# A nanobody on the edge strand of an alpha/beta hydrolase

The target was an alpha/beta hydrolase family protein from Hyphomicrobiales, possibly a single domain of it.

Target sequence: MMGGRVASMIADEMLDAGKIAGLLCLGYPFHPPAKPTQLRTKHLAGLRTPTLIVQGTRDEFGTCDEVAGYELSDRIEILWLEDGDHDLKPRKSISGFSAADHLKTTAETVAAWAARLGA

The site was a largely hydrophobic strand flanked by two helices, one near each end of the chain. The binder was a nanobody, numbered here sequentially along its chain.

Starting sequence: QVQLVESGGGVVQPGRSLRLSCAASGSISSINYMGWYRQAPGKQRELVASIIIGTGKTNYADSVKGRFTISRDNSKNTMYLQMNSLKPEDTAVYYCYAAVFELFGGSIFFFRIYWGQGTQVTVSS

Co-folded model of the target and the binder:
């Protein structure tokens, strides 16, 4: 919970110092579970650091439906993994996706995102 | 910290070949990706080829597929770009890169890129 907020708060400083090129978040904690109005998104609206968030659509820390209403920096890209939970794991019988399917999609998306940051 | 040194650039005629080398030193065990970017005058730097260190999976820009091959020699910590059937549009400064994901905490990673100084490739008659 706190780690994601701290990382986003210092990321722009590290970017400006030339120490990082971006952030990758595997399951961002937008709010505590069961407390969807306690948003930890204040620093995300103005974030300058290129950021990729890989998020399950059922993530209890921020579902797809909840996040659609957030104001987020245009430097933030989100990969939504269908039926994924906070560990990015889907329910295969419901979604038709396995955890391995989502891992492959994640690896491919991360690699493509990383490549664009080099440009 | 990772240091990268390129070599192998030069001036060649269209249709000829060059082999670029990139020697890596420093914290090389932490590298997740390596590859080559190029930048032609007045253009944005673009990915040419990359390799995922853990799996060996390669990726190529459409403009170089079938002509360029990326490879590694782990015993020498050296990456190569074999460039065949060179065209004038391949003229650019070629940069070796290495990329690292550094775990900050939880599931949050800082992404870092290290660059070589570049080597000029010129393809002209």

Its CDR3 paired with the target's Ala21–Leu26 strand through backbone hydrogen bonds, while CDR1 and framework residues met the C-terminal helix and tail. Every structure and effect described here came from computational prediction, not measurement. Each mutant was built on, and compared with, the working design, the best one so far. Substitutions always refer to the binder.

## CDR3 along the strand

Phe101→Leu came out far behind in the prediction. The ring had packed against target Leu24, Val110 and Trp113, bridging strand and C-terminal helix, whereas leucine kept only Leu24. In this background, the smaller side chain may have left that junction underfilled.

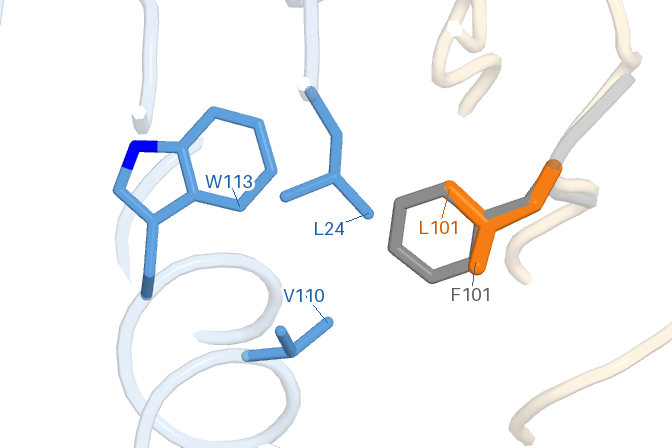
Phe101→Leu beside target Leu24, Val110 and Trp113, with the old side chain gray, the new one orange and target residues blue. The close-ups each come from a single predicted structure, whose polar contacts are dashed; the text goes by what most predictions agree on, which may be fewer bonds.

Arg112→Trp was predicted to weaken binding sharply. Arginine had hydrogen-bonded to the backbone of target Lys19 and leaned on Ile20. Tryptophan rested on both without that bond, and binder Phe110 traded target Ile10 for Ala7. The bulky indole may have unsettled the local packing.

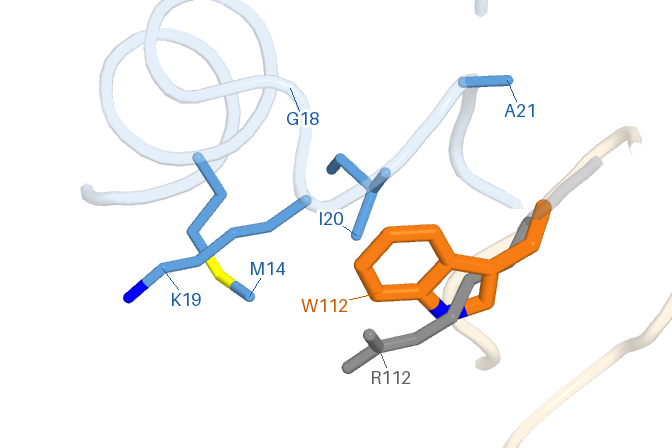
Arg112→Trp near target Met14, Lys19 and Ile20.

Ser107→Met was predicted to be beneficial and entered the working design. Methionine gave up one hydrogen bond to target Leu26 but kept the backbone pairing and the packing there, while binder Phe110 picked up target Ala7. A longer, nonpolar side chain probably suited the leucine better than a hydroxyl did.

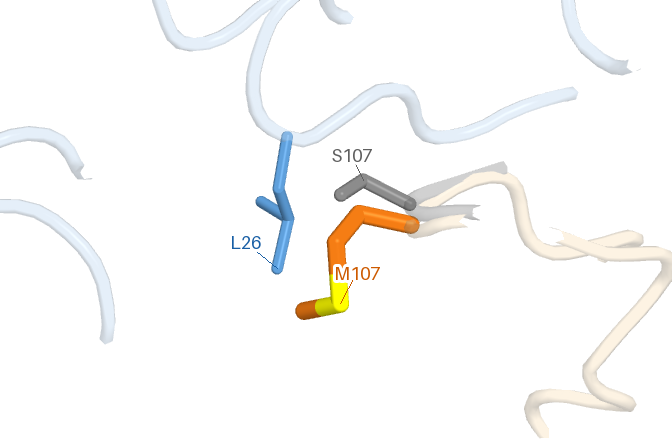
Ser107→Met against target Leu26.

Together, Ala99→Val, Ile108→Val, Phe111→Ala and Arg112→Tyr came out ahead in the prediction, and all four were carried forward. Binder Ala111 kept its backbone bonds to target Ala21 and Gly22 but shed the ring's packing on Ala21, Ala114 and Leu117, the last two now grazed by binder Val99. Val108 held the same contacts as isoleucine, and Tyr112 lay on target Lys19 and Ile20 without arginine's hydrogen bond.

In the framework, Tyr37 gained bonds to the backbone of target Gly118 and Ala119, and Leu47 reached target Ala115. Removing a large ring may have let the nanobody settle closer, though no substitution could be credited alone.

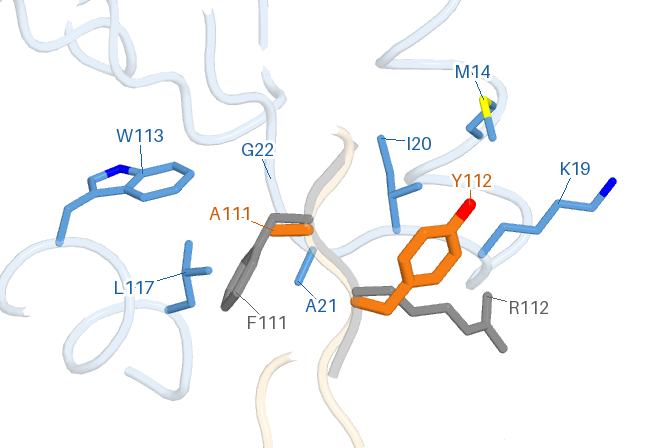
Phe111→Ala and Arg112→Tyr near target Lys19, Ile20, Gly22 and Trp113.

The mutant with Tyr97→Trp, Val99→Asp, Met107→Pro and Phe109→Val was predicted to be strongly deleterious. Backbone pairing with target Leu24 and Leu26 survived, but binder Leu47, Val108 and Phe110 lost target Ala115, Gly4 and Ile10, respectively. Trp97 and Asp99 only brushed the C-terminal helix. A carboxylate in those nonpolar surroundings was one plausible cost, and the smaller side chains on the strand another.

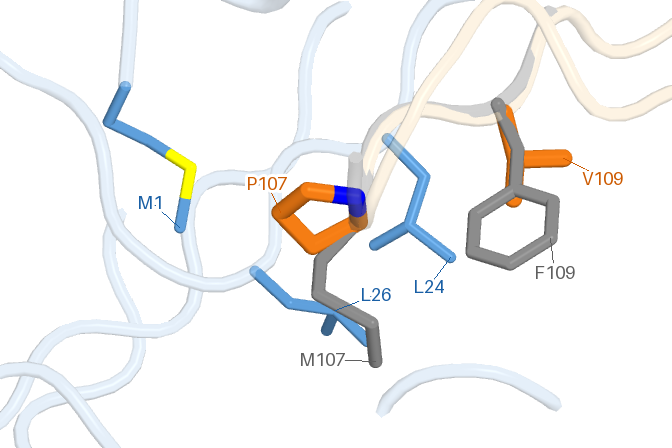
Met107→Pro and Phe109→Val beside target Leu24 and Leu26.

## The helices on either side

Tyr97→Ile, Phe101→Leu, Val108→Tyr and Tyr112→Asn were jointly predicted to weaken binding. Tyr108 added packing on target Gly3 and a hydrogen bond to the Gly27 backbone, while position 97 remained marginal. Leu101 and Asn112, however, only skimmed surfaces that their aromatic predecessors had covered, which may have outweighed the gain.

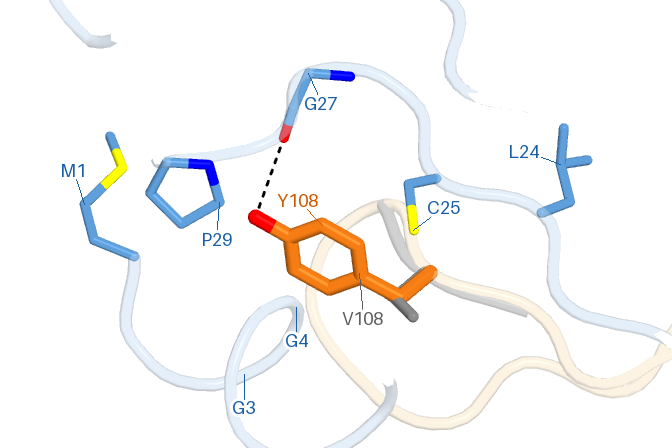
Val108→Tyr among target Gly3, Gly4, Cys25 and Gly27.

Combining Tyr33→Glu, Phe104→Tyr, Val108→Trp and Phe110→Tyr was predicted to be neutral, so the working design stood. Trp108 hydrogen-bonded to the backbone of target Gly4 and spread over Ala7, Leu23, Tyr28 and their neighbors, and Glu33 bonded to the backbone of target Ala115. Meanwhile Tyr104 retained only Ala7 on the N-terminal helix, and Tyr110 lost Ile10. Gains and losses may have cancelled.

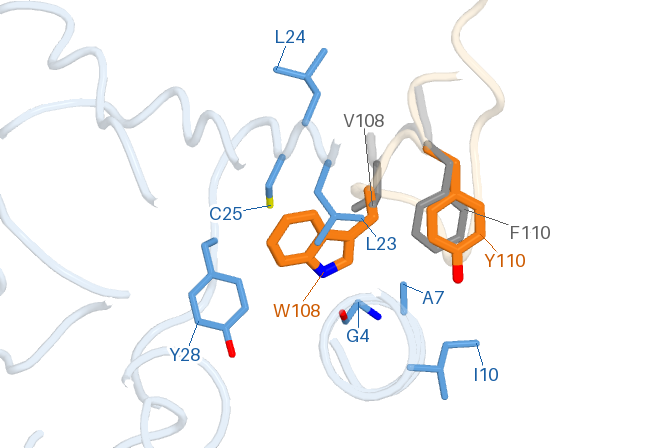
Val108→Trp and Phe110→Tyr near target Gly4, Ala7, Ile10, Leu23 and Tyr28.

Phe110→Leu finished about level in the prediction and was not kept. Leucine held target Met14 and Ile20 but released Ala7, Ile10 and Leu23, while binder Val108 and Phe109 picked up target Gly3 and Leu26. A medium-sized hydrophobe apparently sufficed between helix and strand.

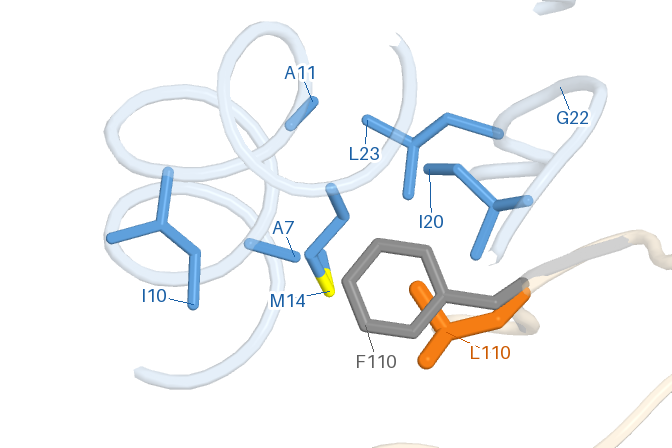
Phe110→Leu among target Ala7, Ile10, Met14, Ile20 and Leu23.

With Ser50→Asp, Phe104→Asn, Phe109→Asp and Tyr112→Trp, the design fell far behind in the prediction. The complex could not be modelled reliably, so the new contacts were unknown. Phe104 had covered the target's N-terminal helix and Phe109 its Leu24, and polar replacements would be expected to suit those greasy surfaces poorly.

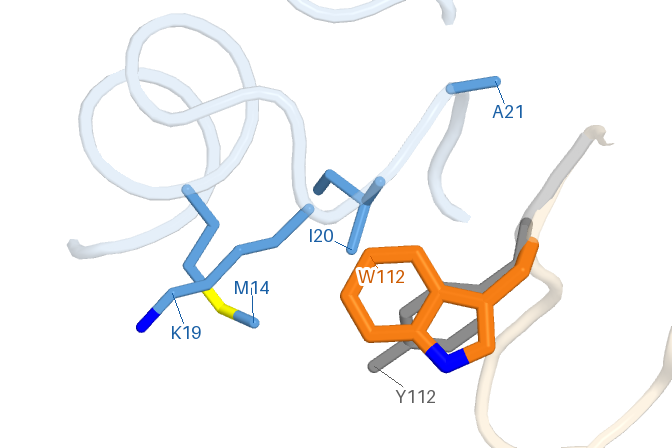
Tyr112→Trp near target Met14, Lys19 and Ile20, with the mutant laid onto the earlier design's pose.

Val108→Phe with Phe110→Thr was predicted to be highly deleterious. Phe108 reached further, onto target Ala7, Leu23 and Tyr28, and binder Lys57 formed a salt bridge with target Glu108. But Thr110 touched only Ile20, and binder Phe104 slipped off target Gly3 and Val6. Since a large ring at 108 and leucine at 110 had each appeared in neutral mutants, the small, polar threonine was the likelier cause.

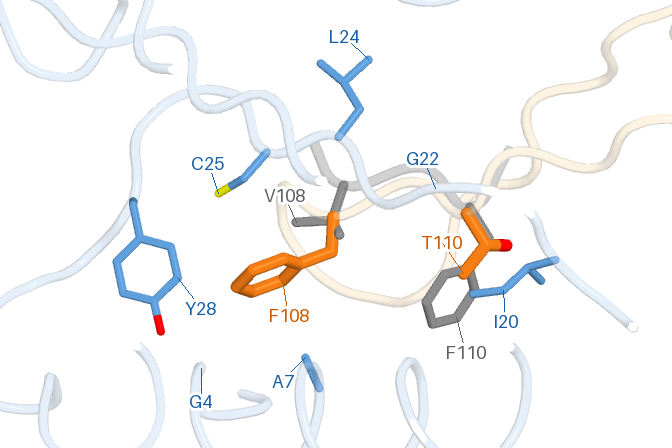
Val108→Phe and Phe110→Thr near target Gly4, Ala7, Ile20, Cys25 and Tyr28.

Tyr33→Phe, Phe109→Leu, Ala111→Tyr and Tyr112→Met together were predicted to weaken binding greatly. Again no dependable pose emerged. Binder Ala111 had sat against target Gly22 and Trp113, and a tyrosine might have crowded that spot. The starting design had accommodated phenylalanine there, however, so this remained a guess.

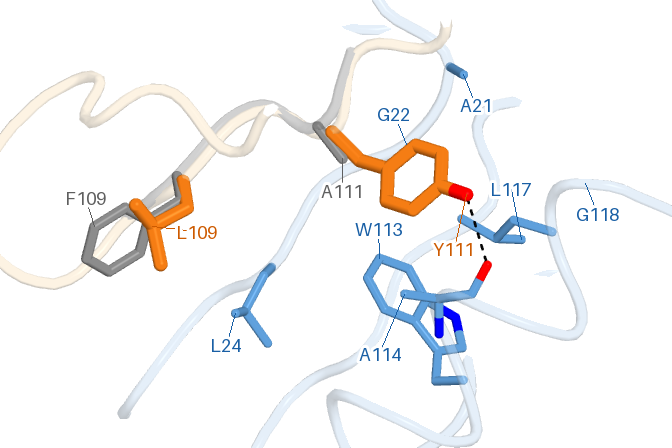
Ala111→Tyr and Phe109→Leu near target Gly22, Leu24, Trp113 and Leu117.

## CDR2 and the flanking contacts

Ser50→Ile, in CDR2, came out behind in the prediction. Serine had hardly reached target Ala115, whereas isoleucine packed on it, with no other contact changing. The contacts did not explain the loss, though a branched side chain may have been awkward so near the helix.

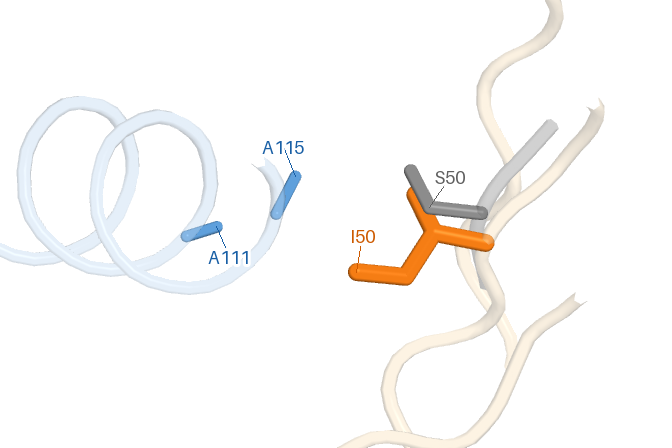
Ser50→Ile facing target Ala111 and Ala115.

Phe104→Met left predicted binding essentially unchanged and was not adopted. Methionine abandoned target Gly3, Val6, Ala7 and Ile10 for packing and a backbone hydrogen bond with Met2, and binder Phe109 gained target Leu26. This end of the loop seemed to have more than one comparable resting place.

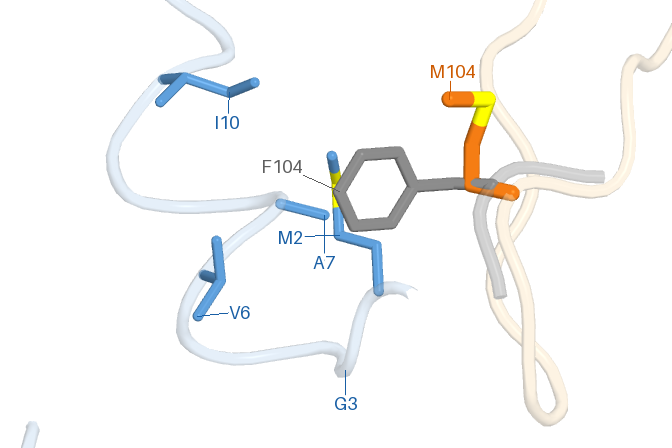
Phe104→Met near target Met2, Gly3, Val6, Ala7 and Ile10.

Phe101→Leu paired with Ile113→Leu was predicted to strengthen binding, and both joined the working design. Leu101 only lightly touched target Leu24, Val110 and Trp113, where phenylalanine had packed, and Leu113 kept isoleucine's contacts with target Ala21 and Leu117. Nothing in these contacts accounted for the gain. Phe101→Leu alone had been very costly in the starting design, so its effect presumably depended on Leu113, on the substitutions adopted since, or on both.

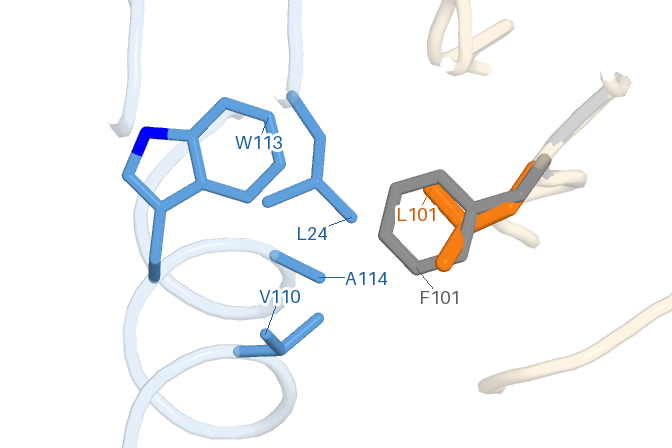
Phe101→Leu beside target Leu24, Val110, Trp113 and Ala114.

The combination of Tyr33→Asp, Lys57→Leu, Tyr97→His and Val108→Ala came out far behind in the prediction. Leu57 could not maintain lysine's salt bridge with target Glu108, Asp33 lost tyrosine's packing on target Ala111 and Ala114, and His97 and Ala108 made only glancing contacts. Binder Tyr37 and Leu47 also lost target Ala119 and Ala115, respectively, suggesting that the grip had loosened on both helices.

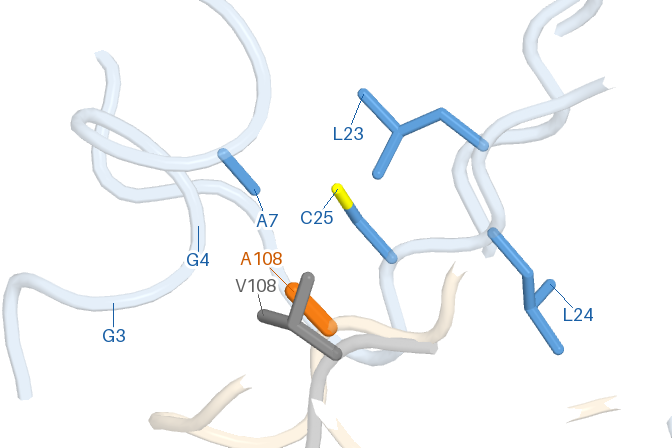
Val108→Ala near target Gly3, Gly4, Ala7 and Cys25.

## What the target favors

The best design overall carried Ala99→Val, Phe101→Leu, Ser107→Met, Ile108→Val, Phe111→Ala, Arg112→Tyr and Ile113→Leu. It came out far ahead of the start in the prediction, with a confidently modelled interface.

Final sequence: QVQLVESGGGVVQPGRSLRLSCAASGSISSINYMGWYRQAPGKQRELVASIIIGTGKTNYADSVKGRFTISRDNSKNTMYLQMNSLKPEDTAVYYCYAVVLELFGGMVFFAYLYWGQGTQVTVSS

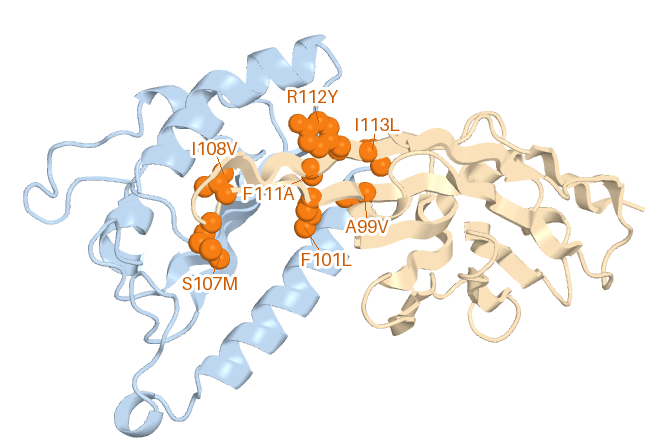
The final complex, with the target pale blue, the binder pale orange and side chains that differ from the start as orange spheres.

The predictions favored a CDR3 that paired its backbone, at 107, 109 and 111, with target Leu26, Leu24, Gly22 and Ala21, and presented mostly nonpolar side chains. Methionine was preferred to serine at 107, and the best design kept phenylalanine at 109. Position 110 accepted phenylalanine or leucine, and 104 phenylalanine or methionine. Valine at 108, alanine at 111 and tyrosine at 112 were favored as part of a group, and leucine at 101 only in the later background alongside Leu113.

On the target's C-terminal helix and tail, the favored arrangement had binder Tyr33 and Leu47 packing on alanines, Tyr37 and Arg45 bonding to the backbone, and Lys57 pairing with target Glu108.

The predictions argued against isoleucine at 50 and, in the starting background, tryptophan at 112. Less certainly, because they came in combinations, they disfavored aspartate against nonpolar surfaces and small polar residues at 104, 110 and 112. Large rings at 108 added contacts, but no mutant carrying one came out ahead.